Interviewer: The target is a LamB/YcsF family protein from Gammaproteobacteria.

Its sequence is: MFVDLNSDLGESFGSWKMGNDDQILPVVTSANIACGFHAGDPLGILKTVRKAVELGVTIGAHVSYPDLVGFGRRNMDLSREELIADVLYQISALDGLAKAAGSKVQYVKPHGAL

The starting minibinder is: QDVAEILRKRFDKNGVAYEELPAFKDRTIRIKNPEGSLVLEILLPPSGSSRSFEFYAYFKDKDDKRIDLAQKITITVRDEQ

The two are predicted to dock like this:
Amino acid sequence: MFVDLNSDLGESFGSWKMGNDDQILPVVTSANIACGFHAGDPLGILKTVRKAVELGVTIGAHVSYPDLVGFGRRNMDLSREELIADVLYQISALDGLAKAAGSKVQYVKPHGAL
Amino acid sequence: QDVAEILRKRFDKNGVAYEELPAFKDRTIRIKNPEGSLVLEILLPPSGSSRSFEFYAYFKDKDDKRIDLAQKITITVRDEQ
Repeated sequence: MFVDLNSDLGESFGSWKMGNDDQILPVVTSANIACGFHAGDPLGILKTVRKAVELGVTIGAHVSYPDLVGFGRRNMDLSREELIADVLYQISALDGLAKAAGSKVQYVKPHGAL
Repeated sequence: QDVAEILRKRFDKNGVAYEELPAFKDRTIRIKNPEGSLVLEILLPPSGSSRSFEFYAYFKDKDDKRIDLAQKITITVRDEQ
């Protein structure tokens, strides 16, 4: 039998708090971690990633349109090249933080309208 | 059905304090922090189902009143051979 508990995490932005990462990370087995386009500032994301690595939580890149104000939920008409660049940037940025913490991004989970 | 055993092992490994409560509908596990500061309720999928379900984690005080916003958790259970 396989069981995965998954949640969206890392979605605060500075003083804008969202969710309860510290309370949820010990519970889940995988986390969709924001990459800074719909939510998540670099310091907040790094803290979430470090805790996920400590607790053995599988890390996924929670990629989105570049729409902080709309939380990534508004459809955006990007060119193919812009979309590819945005997705690659987000995955690479989170993977950089994950590798610095001793792990890596293992999957991608689109957020919102994406 | 051993989903509860898998979850207990995970919680023990990560130092999650919990108390198991009687199931309300055979498919419900309620986990309560023994200190009463956290209630985590997880609704298990039907027995023998290989499905994903969305559940909400939330916090309650000692009077069983919800005191924080629910955070969505998705559980995926597979009955692999």

Designer: Every structure and binding outcome here is computed, not measured.

Interviewer: Will Phe11Leu let the binder engage the target more strongly?

Designer: No, less strongly, the prediction says. Phe11, on the binder's helix, rests against target Val27, and the mutant has no reliable pose. Leucine is also hydrophobic, but may be too small to replace the ring. The starting design remains our template, the best so far.

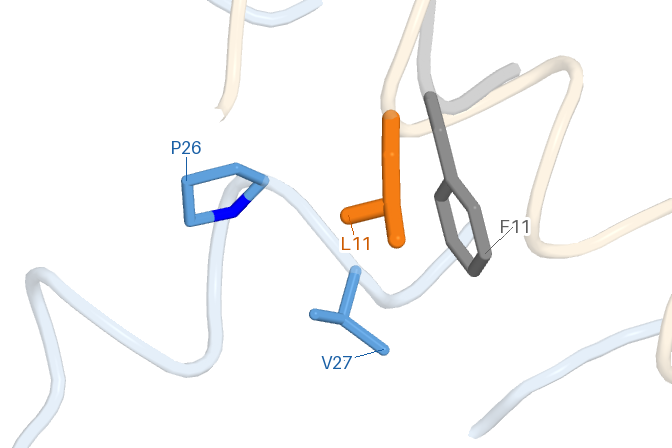
Phe11Leu near target Pro26 and Val27, with the old side chain gray, the new one orange and target residues blue. Here and below, any dashes link polar atoms that lie close in one sampled model; the discussion ignores those that don't recur across predictions.

Interviewer: Do Arg10Ala, Leu40Phe and Lys72Arg compromise recognition of the target?

Designer: Yes, predicted recognition suffers. The template's Arg10 hydrogen-bonds to the backbone of target Val28 and Leu55, its Leu40 grazes target Val27, and its Lys72 backbone bonds to target Ser7. Alanine cannot make arginine's side-chain bonds, but with three swaps and no dependable pose, that is only a possible cause.

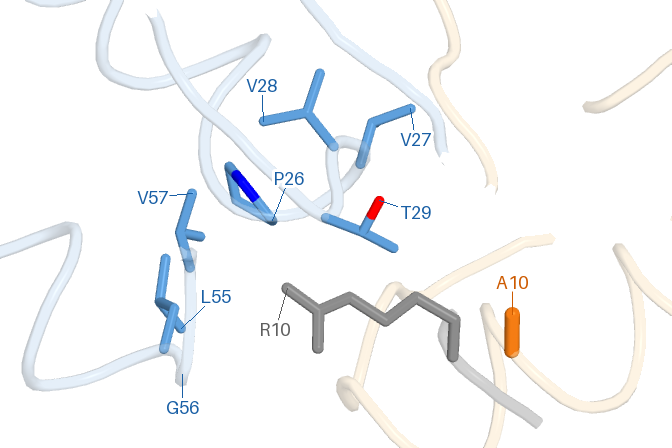
Arg10Ala, laid onto the template's pose, near target Val28, Thr29 and Leu55.

Interviewer: True or false: the mutant with Ile6Trp and Arg10Phe would outperform the template in binding.

Designer: False, the two are predicted to tie. Binder Trp6 touches target Met1 and Val3, as isoleucine does. Binder Phe10 gives up arginine's hydrogen bonds and lies against target Leu5, Val27, Val28 and Thr29. New packing may offset lost bonding. The template stays.

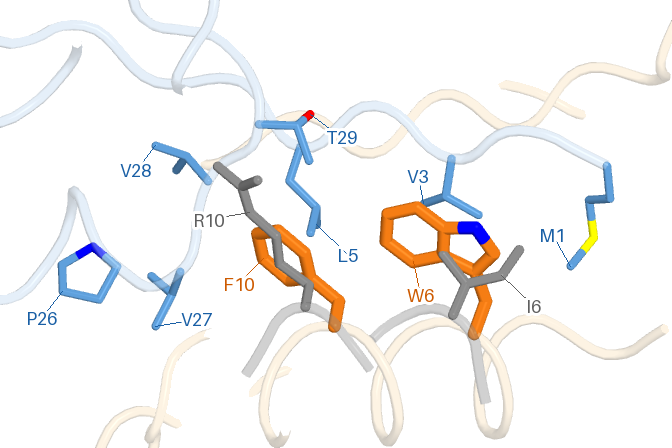
Arg10Phe and Ile6Trp near target Met1, Val3, Leu5 and Val27.

Interviewer: Will Leu40Ile with Lys72Arg make the binder engage more strongly?

Designer: Yes, more strongly in the prediction, so this becomes the template. Ile40, on a binder strand, brushes target Gln23 and Ile24 as well as Val27, while Arg72 in a binder loop keeps the backbone bond to target Ser7. Binder Leu38 gains contacts with target Asn20 and Gln23. Isoleucine's branching may improve the local fit, though neither swap is isolated.

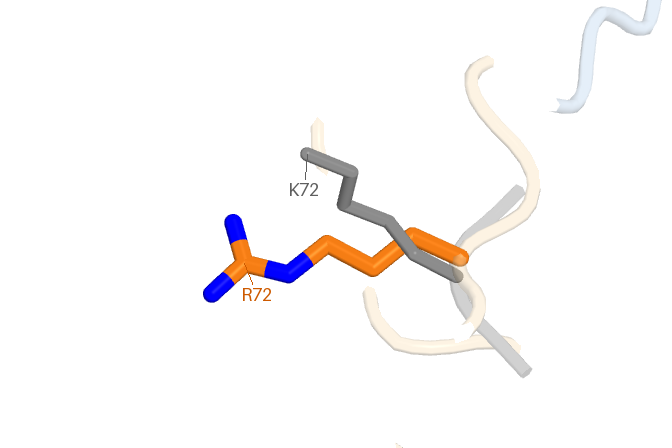
Lys72Arg, with no target residue close enough to draw.

Interviewer: Do Ile40Leu, Ser52Leu and Lys65Arg compromise recognition?

Designer: Yes, modelled recognition is compromised. Binder Leu40 settles on target Val27 alone, and binder Leu38 loses its backbone bond to target Gln23. The other swaps lie in loops without lasting target contact, so I suspect the reversal at 40 but cannot single it out.

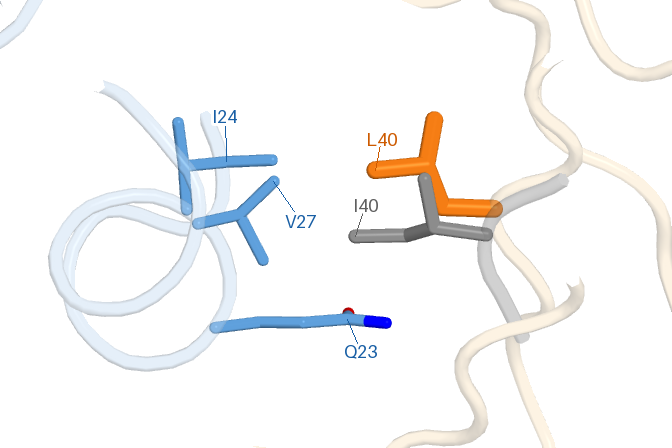
Ile40Leu beside target Gln23, Ile24 and Val27.

Interviewer: True or false: Ile73Phe would outperform the template.

Designer: False, it is predicted to underperform by a wide margin. Ile73, in a binder loop, nestles against target Ile24 and Val28. Phenylalanine keeps both and reaches target Ser7, but contacts shift elsewhere, and binder Leu7 leaves target Val3. The ring is probably too bulky here.

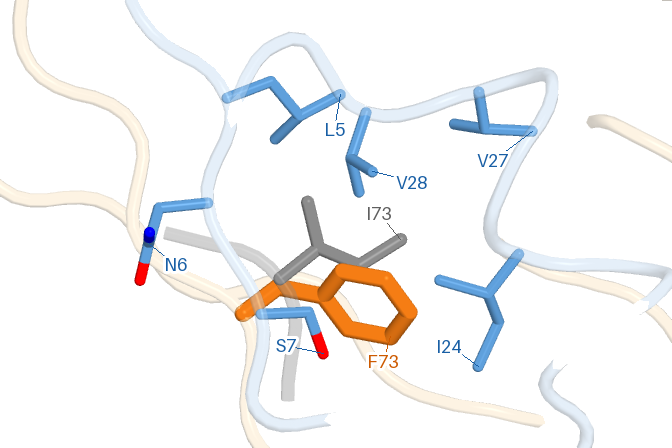
Ile73Phe among target Leu5, Ser7, Ile24 and Val28.

Interviewer: Will Val39Ile strengthen engagement?

Designer: No, predicted binding is about as strong, so valine stays. Neither side chain at this binder strand position holds a contact with the target. Binder Glu80 picks up target Phe2, without evident benefit.

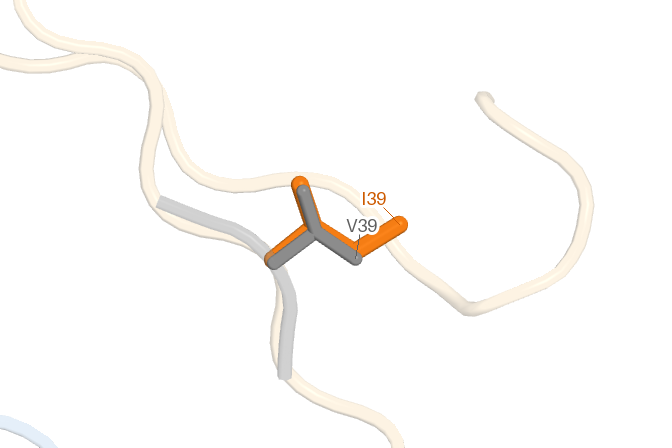
Val39Ile, with no target residue near enough to show.

Interviewer: Do Asn33Thr and Glu80Lys compromise recognition?

Designer: Yes, severely, according to the prediction. Both lie in binder loops, with Asn33 against target Gln23 and Glu80 skimming target Met1. One swap adds branching and the other reverses a charge, but the mutant cannot be placed reliably, so the cause stays open.

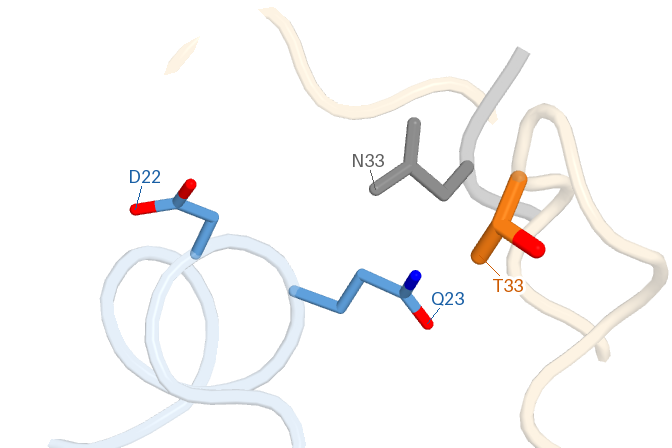
Asn33Thr near target Asp22 and Gln23.

Interviewer: True or false: combining Leu7Ala, Gly36Ala and Arg72Asn would beat the template.

Designer: False, it is expected to fall far short, and no convincing pose emerges. The template's Leu7 covers target Val3 and Leu5, its Gly36 just reaches target Gln23, and its Arg72 backbone bonds to target Ser7. Trimming leucine could leave a hydrophobic gap under the helix, though either loop swap may also hurt.

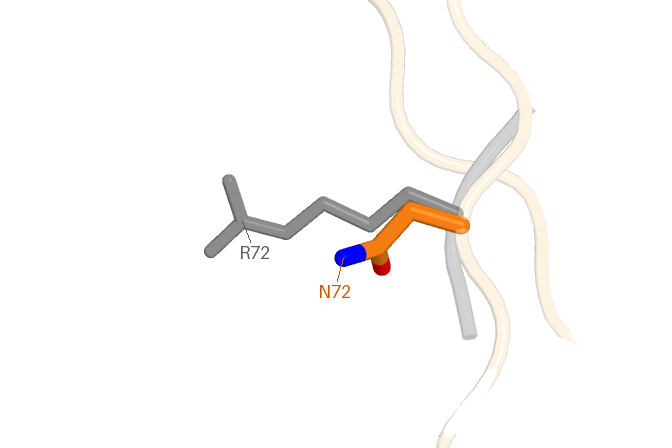
Arg72Asn, with no target residue within drawing range.

Interviewer: Will Gln71His let the binder engage more strongly?

Designer: No, less strongly, as modelled. Gln71, in a binder loop, hydrogen-bonds to target Asp21 and the backbone of target Asp8 and Asn20. Histidine keeps the Asp8 bond but trades the others for contacts with target Glu11 and Met18. Glutamine's flexible amide seems better at bridging this polar site.

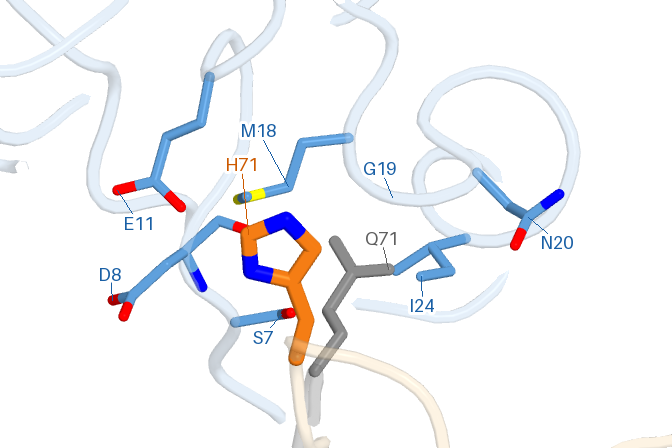
Gln71His among target Asp8, Glu11, Met18 and Asn20.

Interviewer: Do Ile6Val, Arg10His and Ile75Leu compromise recognition?

Designer: No, predicted recognition improves, and all three enter the template. Binder Val6 keeps target Val3 but releases Met1. Binder His10 bonds to the backbone of target Pro26 and Val28, where arginine reaches Val28, Leu55 and Gly56. On the binder's last strand, Leu75 retains target Leu5, which binder Ile42 now touches too. Smaller helix side chains may allow a snugger fit, but the credit belongs to the set.

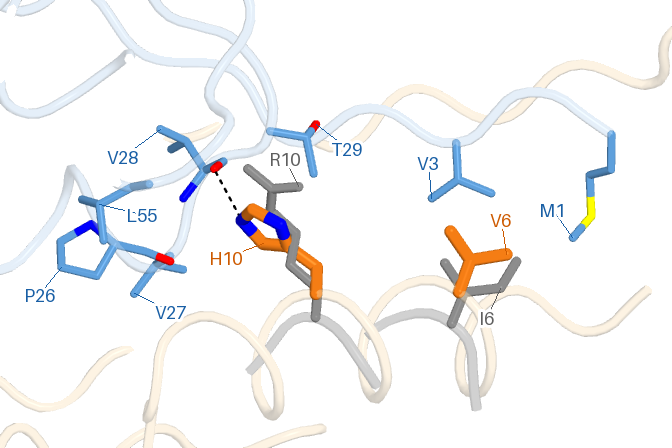
Arg10His and Ile6Val near target Val3, Pro26, Val28 and Thr29.

Interviewer: True or false: Thr74Ser with Glu80Asp would outperform the template.

Designer: False, it would underperform, by prediction. Binder Ser74 preserves the backbone pairing with target Asn6, while the shorter binder Asp80 only grazes target Met1 and Phe2, where glutamate sits against Met1. Binder Ile73 also loses target Val28. Looser packing or serine's weaker preference for strands could be responsible.

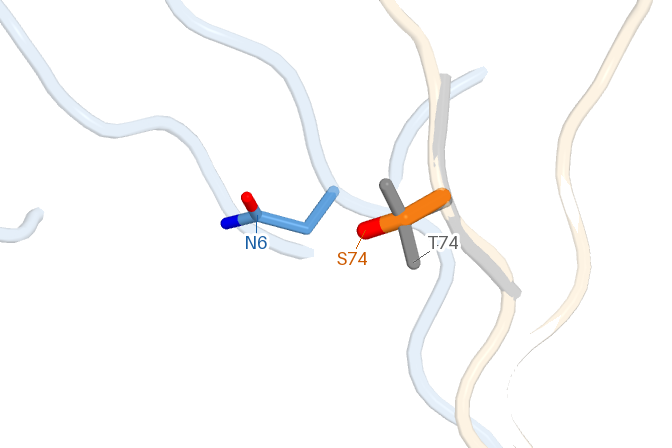
Thr74Ser opposite target Asn6.

Interviewer: Will Asn14Arg, Lys62Gly and Arg78Tyr strengthen engagement?

Designer: No, computed binding weakens. Arg14, on the binder's helix, adds bonds to the backbone of target Leu25 and Val28, but binder His10 switches from target Pro26 and Val28 to Val27. Binder Tyr78 keeps arginine's contacts with target Phe2, and position 62 has no lasting target contact either way. Arg14 may be competing with His10.

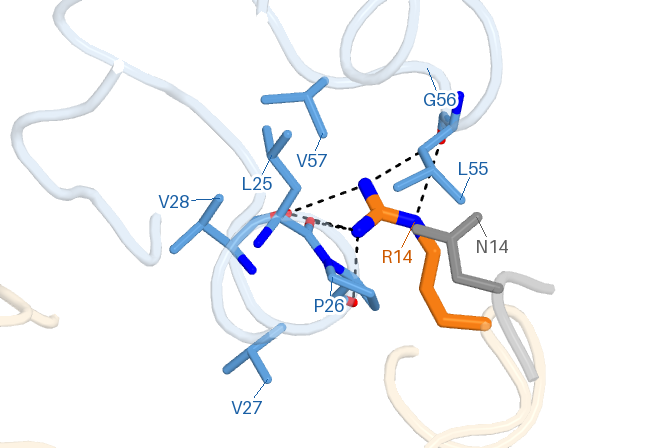
Asn14Arg near target Leu25, Pro26, Val28 and Leu55.

Interviewer: Does Asn14Arg compromise recognition when paired with Ala57Asp?

Designer: Yes, predicted recognition drops again. Binder loop position 57 holds no target contact before or after, while Arg14 makes the same extra bonds and His10 shifts in the same way. The repetition points to arginine without isolating it. Extra hydrogen bonds may not pay if they displace a neighbour's.

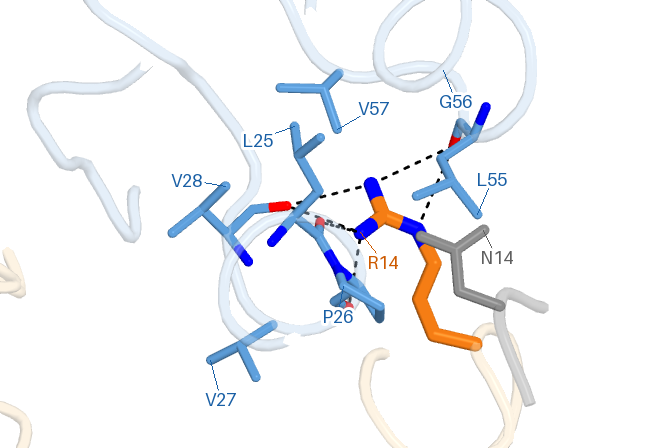
Asn14Arg beside target Leu25 through Val28 and Leu55.

Interviewer: True or false: Val77Leu would beat the template.

Designer: False, it is predicted to do far worse. Val77, on the binder's last strand, touches target Met1. Leucine meets target Val3 instead, and binder Leu7 loses that partner. The longer side chain may crowd the helix, and a new salt bridge from binder Arg72 to target Asp8 does not rescue it.

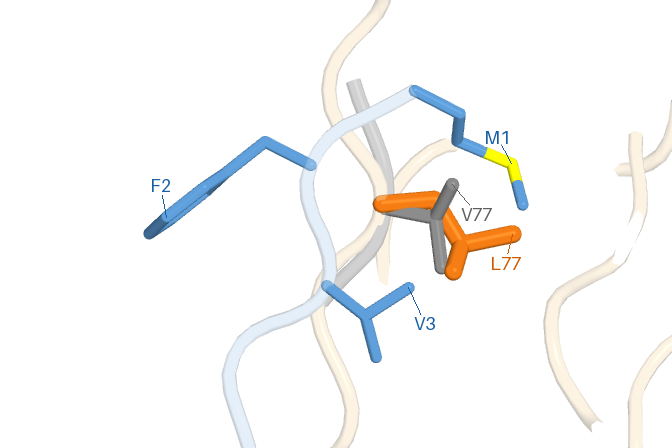
Val77Leu near target Met1, Phe2 and Val3.

Interviewer: Will Gln1Glu with Gln71Glu let the binder engage more strongly?

Designer: No, weaker binding is expected. The binder's first residue skims target Met1 either way, but its Glu71 loses glutamine's bonds to target Asp8, Asn20 and Asp21. That is the likelier cause, since charged glutamate cannot donate hydrogen bonds and faces acidic neighbours.

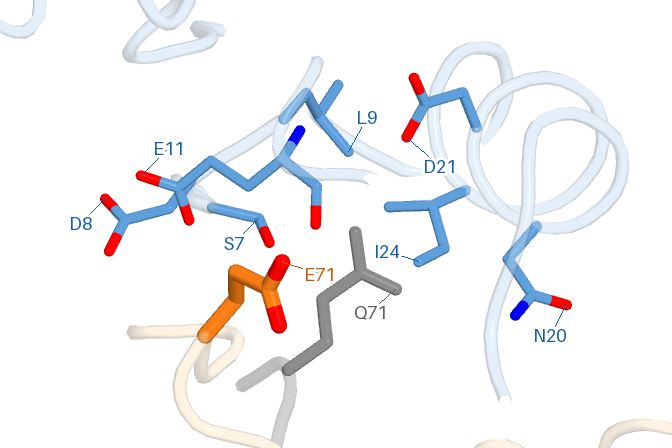
Gln71Glu among target Asp8, Glu11, Asn20 and Asp21.

Interviewer: Does Val39Ile compromise recognition on the current template?

Designer: No, predicted recognition improves, and the swap is carried forward. Binder position 39 still makes no lasting target contact, so the contacts don't explain the gain. Given the earlier tie, its effect may depend on the surrounding sequence.

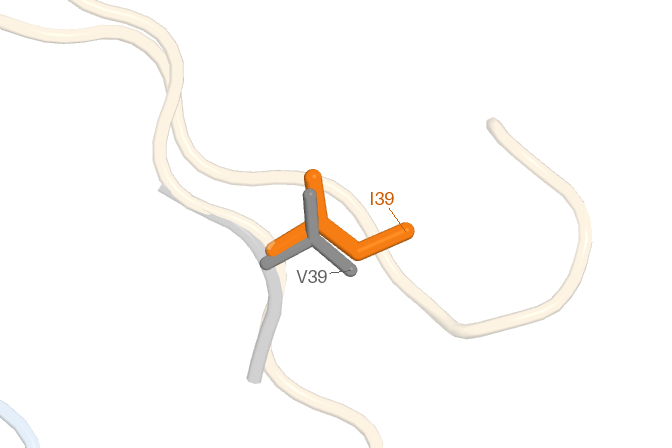
Val39Ile, with no target residue close enough to appear.

Interviewer: True or false: Asp2Ser would outperform the template.

Designer: False, the prediction is a tie, so aspartate stays. Both side chains, in the binder's opening loop, only brush target Met1, suggesting that this charge matters little.

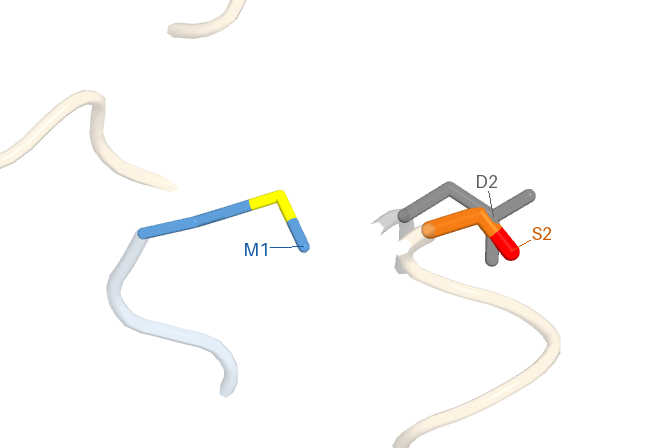
Asp2Ser near target Met1.

Interviewer: Which design comes out best overall?

Designer: The one carrying Ile6Val, Arg10His, Val39Ile, Leu40Ile, Lys72Arg and Ile75Leu. It is predicted to bind far better than the start, with a confidently modelled interface.

Its sequence is: QDVAEVLRKHFDKNGVAYEELPAFKDRTIRIKNPEGSLIIEILLPPSGSSRSFEFYAYFKDKDDKRIDLAQRITLTVRDEQ

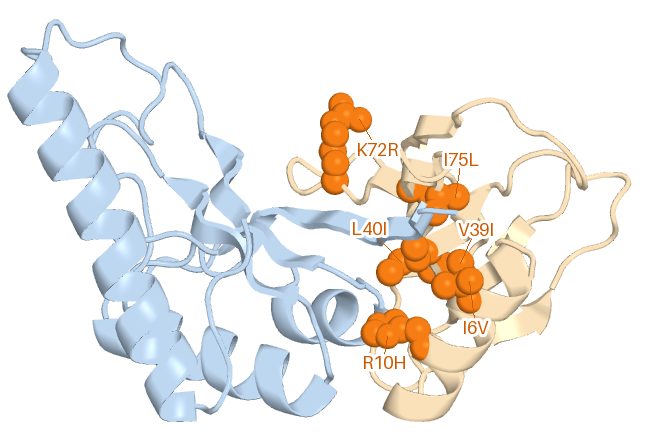
The final complex, with the target pale blue, the binder pale orange and side chains that differ from the start as orange spheres.

Interviewer: What does this target want from a binder?

Designer: The predictions favor a strand that pairs with the target's own, joining the backbones of binder Thr74, Thr76 and Arg78 to target Asn6, Asp4 and Phe2. Alongside it, binder Leu7, Phe11, Ile73, Leu75 and Val77 cover the hydrophobic patch of target Met1, Val3, Leu5, Ile24 and Val27. Size appears to matter, so keep the ring at 11 and avoid more bulk at 73 or 77.

They also favor polar side chains that bond to the target's backbone: a neutral glutamine at binder position 71, and His10 with Asn14 on the helix. The binder's Val6, His10 and Leu75 are supported as a group, as are its Ile40 and Arg72, while its Ile39 helps only in the later template. Avoid histidine or glutamate at 71, and be wary of arginine at 14, whose added bonds seem to come at its neighbour's expense.